# Side-chain swaps in a minibinder against archease

The target is archease from Amycolatopsis, or possibly one domain of it.

Target sequence: MTTRDAGRISRARGGDGRRAPVHRADLRIEAWGPTREACFAEAVRALVDSFVRRTLPVPASTVSYEVIGAGDAALLVSVLGEVITRIRRRNEVPVVTEVTATPGGVLLRCEVLDTGAVLSSGVLPKGISRPRARIGPTENGWFCSVRVDV

Starting binder sequence: PSKRERLEERFDRRMYRAIFESYDEFDEELEEGGDLSEEEADEKFMRWLMRISKKAKKELEKELAALQ

Computed backbone of the complex, before any changes:
Amino acid sequence: MTTRDAGRISRARGGDGRRAPVHRADLRIEAWGPTREACFAEAVRALVDSFVRRTLPVPASTVSYEVIGAGDAALLVSVLGEVITRIRRRNEVPVVTEVTATPGGVLLRCEVLDTGAVLSSGVLPKGISRPRARIGPTENGWFCSVRVDV
Amino acid sequence: PSKRERLEERFDRRMYRAIFESYDEFDEELEEGGDLSEEEADEKFMRWLMRISKKAKKELEKELAALQ
Repeated sequence: MTTRDAGRISRARGGDGRRAPVHRADLRIEAWGPTREACFAEAVRALVDSFVRRTLPVPASTVSYEVIGAGDAALLVSVLGEVITRIRRRNEVPVVTEVTATPGGVLLRCEVLDTGAVLSSGVLPKGISRPRARIGPTENGWFCSVRVDV
Repeated sequence: PSKRERLEERFDRRMYRAIFESYDEFDEELEEGGDLSEEEADEKFMRWLMRISKKAKKELEKELAALQ
């Protein structure tokens, strides 16, 4: 069975069952899609959604890069880590993301805006919490969950 | 969209909702396991995830059979 839907959700967790945005909370990204690569792409979109409120109507640039890794959870961490690095070090905010498989990992093809063209609603992500990255197949697609340090 | 396609979309949403609603409890149980390697934790996650999705698939199959 093949799922036709992809999606994503981001949320903070509180100690009393409510959201606790006043604490330095982990951001949890959960994403799904019909393929592993769609799930990766949705995870990147969830990461960007966590801090981007709005973008200016300016042209985006296109960048492409491969992320190398063996093992799906490690590769997911590496993908999100590379995206965070590019946001923080290169001011590249991906507003469109495509992911395709390669022999050594995945290729990301992104349309990016400079951070100056992005209205932020929160603190930029700092990194990925490795022990909490999970990804795997379901009967109808793929599901992943990862924690982001903010 | 066909009747089959609409049922499949509803199944996807229901399956992913079940995963989302139970994942925090699973994740907490995994932490309480203490000394698991990352590989052992991944194996437990894979089994849990497939179990949840297979249960949802069986329920969908029952609903489809009841419609026919």

All structures here, and all verdicts on whether a swap helps binding, are computed rather than measured.

## E38D and M46L

With E38D and M46L in the binder's second helix, predicted affinity rises. The shorter Asp38 gives up the contact with target Pro131 and the salt bridge to Arg134. Leu46 only grazes target Ile135, Gly136 and Pro137, whereas methionine rested against the last two. Meanwhile, binder Tyr16 gains a hydrogen bond to the backbone of target Trp142. The local losses do not explain the gain, but this mutant becomes the best design so far.

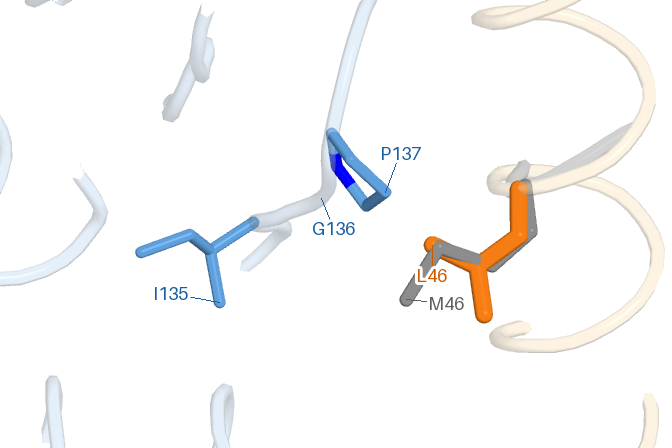
M46L beside target Ile135, Gly136 and Pro137, with the old side chain gray, the new one orange and target residues blue. The close-ups each come from a single predicted structure, whose polar contacts are dashed; only those that persist from model to model count as bonds in the text.

## F20I

The swap F20I, in the first helix, is expected to enhance affinity. Phenylalanine lay against target Ile9, Arg11 and Glu30; isoleucine keeps Glu30 and meets Trp32 and Phe143. A compact, branched hydrocarbon may fit better beside these aromatic rings. The swap is kept, although binder Arg13 loses its salt bridge to target Asp5.

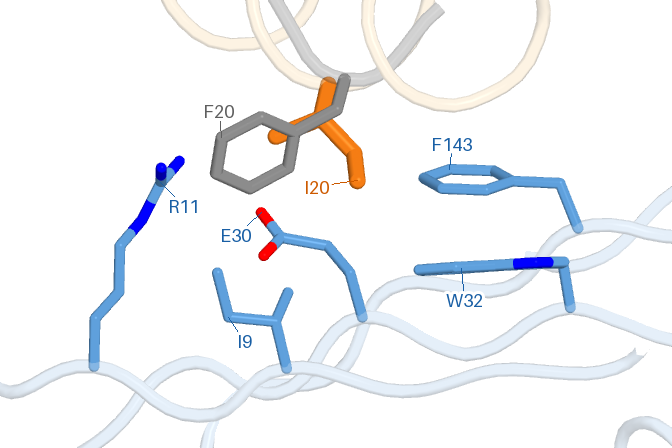
F20I with target Ile9, Arg11, Glu30, Trp32 and Phe143.

## D27E and S53K

Together, D27E and S53K are computed to be strongly unfavorable. Glu27 extends the aspartate's pairing with target Arg132 to Arg28 and Arg147. Lys53, however, loses the serine's contact with target Thr138 and its hydrogen bond to the Glu139 backbone, and binder Leu49 also parts from Thr138. Disruption at this target loop seems the likelier cause. Neither swap is retained.

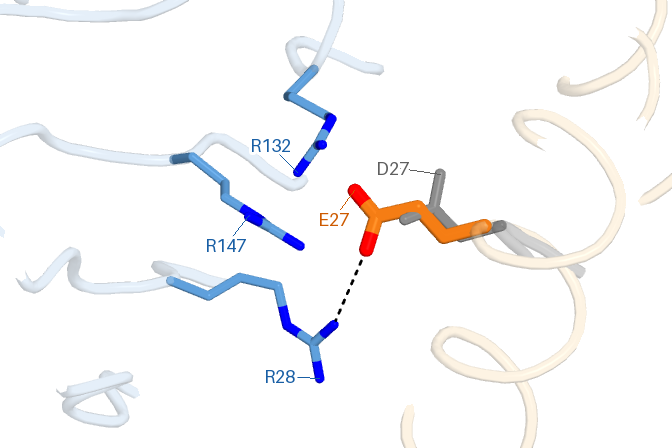
D27E with target Arg28, Arg132 and Arg147.

## Y23R, D27S and D42N

Predicted affinity falls sharply with Y23R, D27S and D42N, and the model finds no reliable binding position. Previously, binder Tyr23 lay against target Arg28, Arg134 and Ser145, while Asp27 and Asp42 paired with target Arg132 and Arg134, respectively. Removing these acids and adding a positive charge plausibly clashes with so arginine-rich a surface. The mutant is discarded.

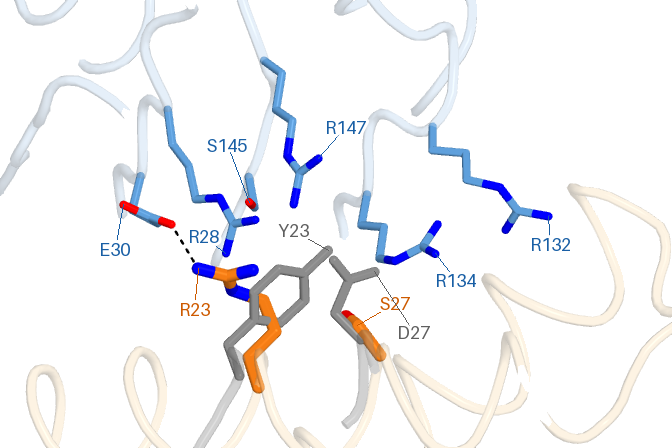
Y23R and D27S among target Arg28, Glu30, Arg132, Arg134, Ser145 and Arg147.

## F45I and L49D

A mutant carrying F45I and L49D is far less likely to bind, by the model, and its placement is uncertain. Binder Phe45 covered target Arg134, Ile135 and Phe143, and Leu49 covered Gly136, Thr138 and Phe143. Shrinking one hydrophobic side chain and charging the other probably spoils this shared patch. Both swaps are dropped.

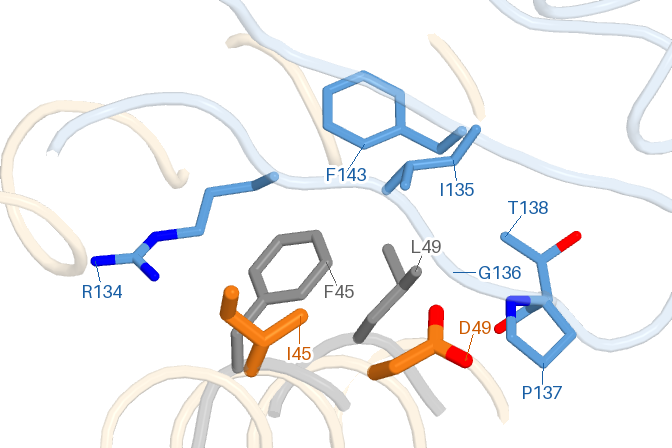
F45I and L49D, overlaid on the earlier pose, with target Arg134 through Thr138 and Phe143.

## L7A

L7A leaves predicted affinity essentially unchanged. Neither leucine nor alanine at this first-helix position makes lasting contact with the target, which fits the neutral result. The best design so far keeps Leu7.

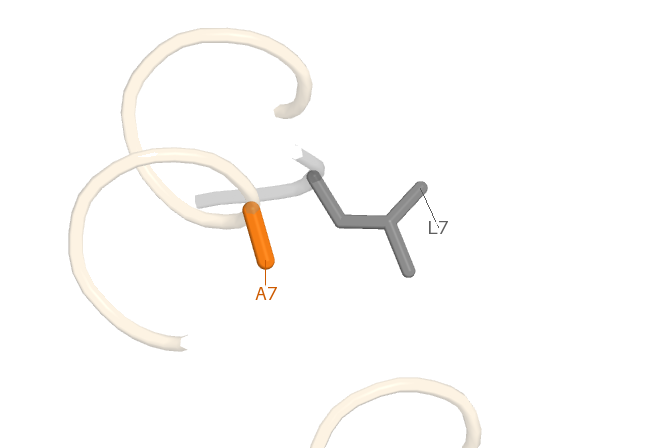
L7A, with no target residue near enough to be drawn.

## L49Y

The single swap L49Y is predicted to destabilize the complex severely, leaving no dependable docking. Leucine sat against target Gly136, Thr138 and Phe143. Tyrosine is longer, more rigid and polar at its tip, so it may not fit where the helix meets the target's backbone. Leu49 stays.

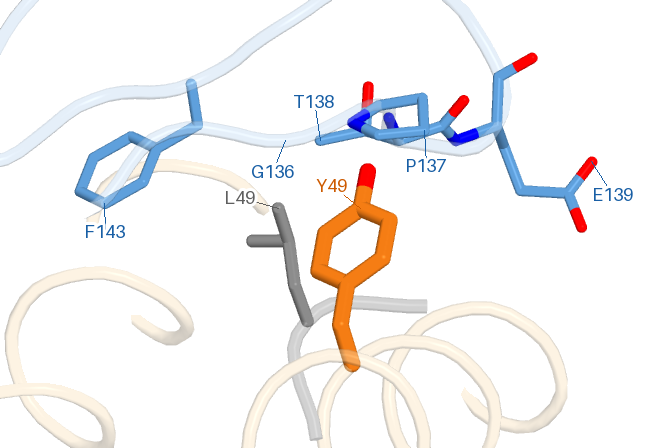
L49Y, overlaid on the earlier pose, with target Gly136 through Glu139 and Phe143.

## D27E, D35G and A56E

The combination D27E, D35G and A56E is computed to be favorable. The longer Glu27 trades target Arg132 for salt bridges to Arg28 and Arg147. Binder position 35, in the connecting loop, and position 56, in the second helix, have no persistent target contact before or after. The new pairing is an attractive explanation, though no swap is isolated. The result also points to S53K as the earlier liability. All three swaps are carried forward.

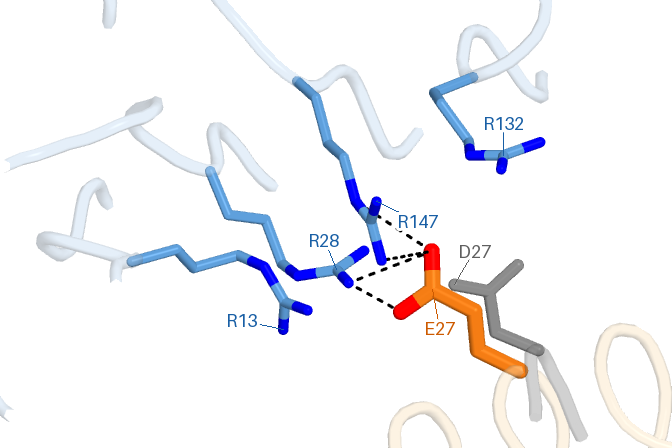
D27E with target Arg13, Arg28, Arg132 and Arg147.

## D12T

D12T is computed to be roughly neutral. In the first helix, threonine preserves the aspartate's hydrogen bond to target Asn140 but gives up a salt bridge to Arg4, suggesting that the charge is dispensable. The best design so far retains Asp12.

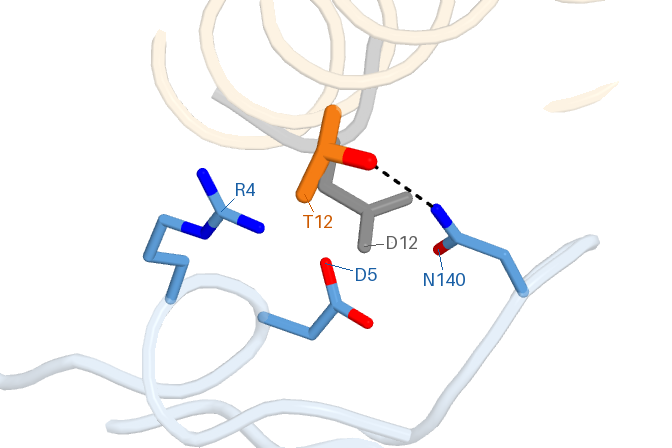
D12T with target Arg4, Asp5 and Asn140.

## E9R and F45R

Introducing E9R and F45R is expected to reduce affinity greatly, and no convincing complex emerges. Binder Glu9 only brushed target Asp5, whereas Phe45 lay against Arg134, Ile135 and Phe143. Arginine at 45 would replace an aromatic ring with a positive charge beside target Arg134, making it the stronger suspect. The pair is set aside.

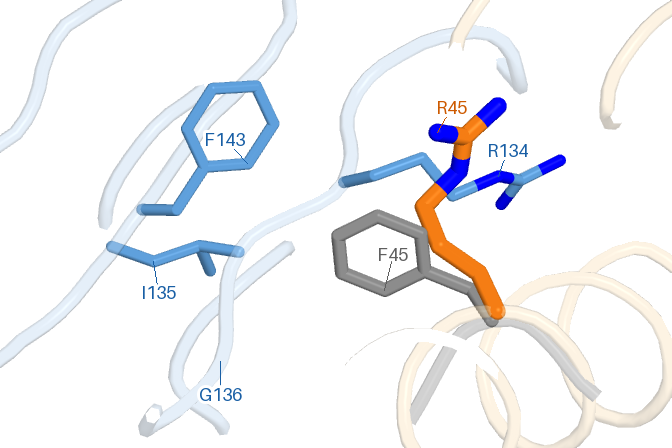
F45R, overlaid on the earlier pose, with target Arg134, Ile135, Gly136 and Phe143.

## D12Q and I19E

With D12Q and I19E, predicted affinity falls steeply and the binder cannot be placed with confidence. Asp12 had bonded to target Arg4 and Asn140, and Ile19 had rested on target Phe143. Burying glutamate against that ring would probably be costly, though the longer Gln12 may contribute too. Neither swap is kept.

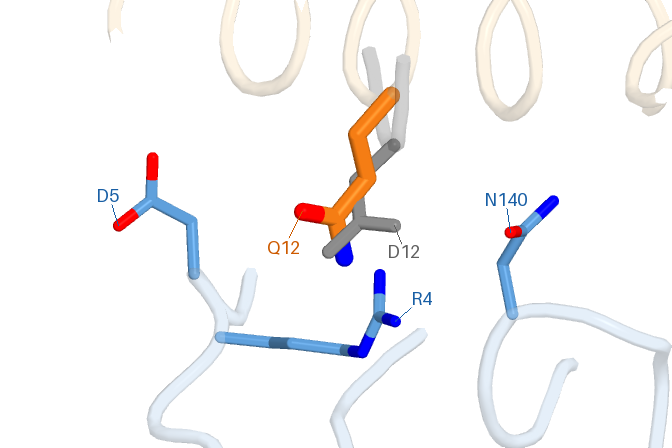
D12Q with target Arg4, Asp5 and Asn140.

## E8Y and D12T

Pairing E8Y with D12T is predicted to stabilize the complex. Thr12 again keeps the hydrogen bond to target Asn140 without the Arg4 salt bridge. Binder Tyr16 gains a hydrogen bond to Asn140, while binder Asp24 loses its pairing with target Arg11. Since D12T alone was neutral, Tyr8 appears to make the difference, at least alongside Thr12. Like the glutamate it replaces, it has no lasting target contact, so its effect may be indirect. This mutant is now the best design so far.

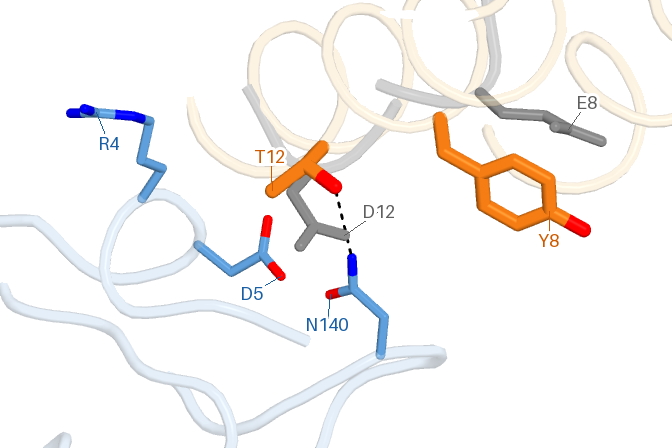
E8Y and D12T, shown with target Arg4, Asp5 and Asn140.

## Y16E

Y16E makes the binder much less likely to bind, by the model. Tyrosine lay against target Trp32, Thr138 and Phe143 and hydrogen-bonded to Thr138 and Asn140. Glutamate retains only Trp32, and new contacts from binder Met15 and Ile19 do not compensate. The site appears to need both the ring and its hydroxyl's reach, so Tyr16 remains.

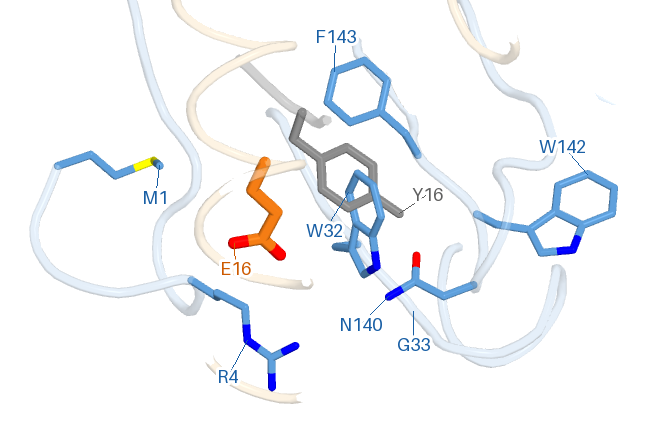
Y16E with target residues including Trp32, Asn140, Trp142 and Phe143.

## Y16Q and D38Q

Y16Q with D38Q is expected to reduce affinity. Gln16, like glutamate, keeps only target Trp32, suggesting that losing tyrosine matters even without an added charge. Where Asp38 scarcely reached target Arg134, Gln38 touches Arg130 and Pro131 and hydrogen-bonds to the Pro131 backbone. Those contacts or the neutral Gln16 could explain the milder decline. The mutant is not adopted.

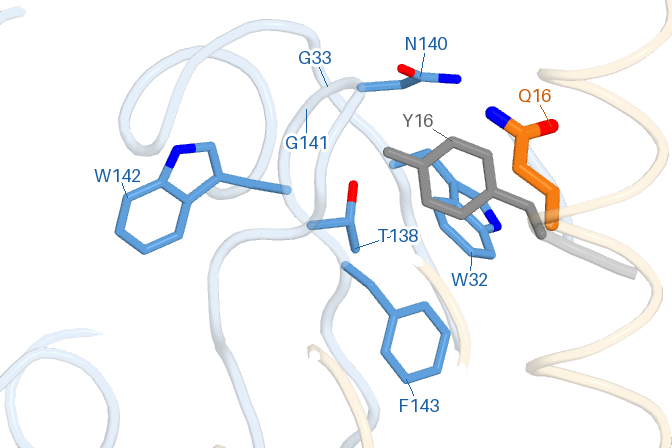
Y16Q with target residues including Trp32, Thr138, Asn140 and Phe143.

## I20E, K54E and K57R

The swaps I20E, K54E and K57R are computed to be highly unfavorable. Glu20 still touches target Trp32 but puts a negative charge near Glu30, where isoleucine had packed. Glu54 loses the lysine's contact with target Glu139, while Arg57 preserves the salt bridge to that residue. Repulsion from the target's glutamates is a reasonable inference, though the blame cannot be divided. All three are dropped.

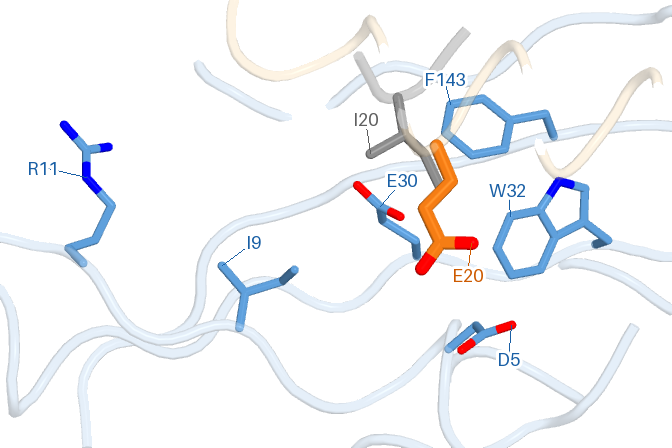
I20E with target residues including Ile9, Glu30, Trp32 and Phe143.

## S53L

On its own, S53L is predicted to destabilize the complex markedly, with no trustworthy pose remaining. Serine nestled against target Thr138 and Glu139 and hydrogen-bonded to the Glu139 backbone. Leucine is bulkier and cannot make that bond. Together with the lysine mutant, this suggests a tight site suited to a small polar side chain. Ser53 stays.

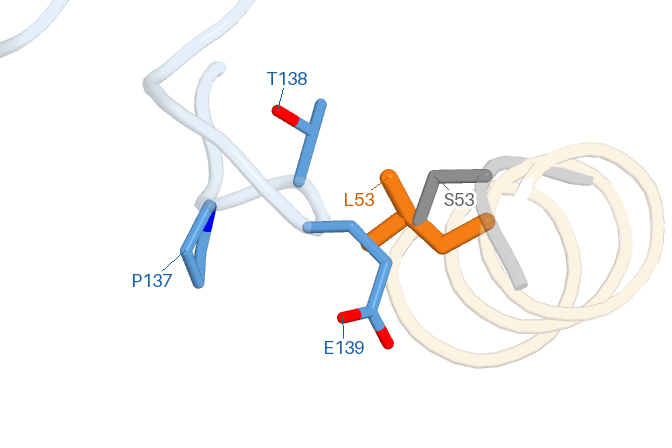
S53L, overlaid on the earlier pose, with target Pro137, Thr138 and Glu139.

## T12Y and A41M

Predicted affinity falls a long way with T12Y and A41M. Tyr12 touches target Asn140 but lacks the hydrogen bond that both aspartate and threonine made. Binder Met41, like alanine, only skims target Arg134. The change at 12 is the more visible explanation, though it is not tested alone. Neither swap is retained.

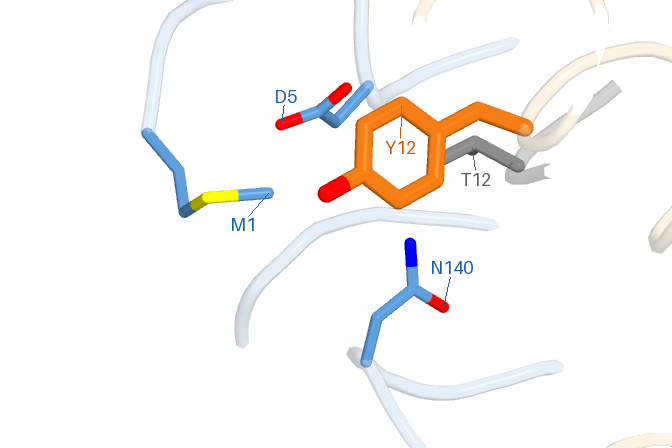
T12Y with target Met1, Asp5 and Asn140.

## What the predictions favor for this target

The best design overall carries E8Y, D12T, F20I, D27E, D35G, E38D, M46L and A56E. Its predicted affinity is far above that of the starting binder, and its interface is modelled with confidence.

Final binder sequence: PSKRERLYERFTRRMYRAIIESYDEFEEELEEGGGLSDEEADEKFLRWLMRISKKEKKELEKELAALQ

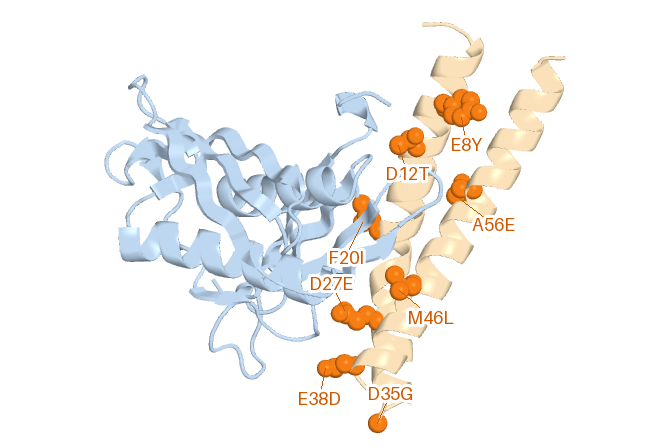
The final complex, with the target pale blue, the binder pale orange and side chains that differ from the start as orange spheres.

The predictions favor a hydrophobic center over the target strands bearing Trp32, Ile135 and Phe143. Binder Tyr16 supplies a ring and hydrogen bonds, Ile19 and Ile20 supply compact hydrocarbon, and Tyr23, Phe45 and Leu49 complete the cover of Phe143. The evidence from single swaps is clearest for Tyr16, Ile20 and Leu49.

At the target loop from Thr138 to Asn140, the model prefers short hydrogen-bonding side chains: serine at binder position 53, and threonine or aspartate at 12. Binder Lys54 and Lys57 complement target Glu139. The target's arginines appear to suit acids, with binder Asp24 and Glu27 meeting Arg28, Glu27 also reaching Arg147, and Asp42 meeting Arg134.

The predictions argue against charges in the hydrophobic center, tyrosine at 49 and bulk at 53. Less directly, because these swaps came in combinations, they also disfavor large residues at 12, acids beside target Glu30 or Glu139, and positive charge facing the target's arginines.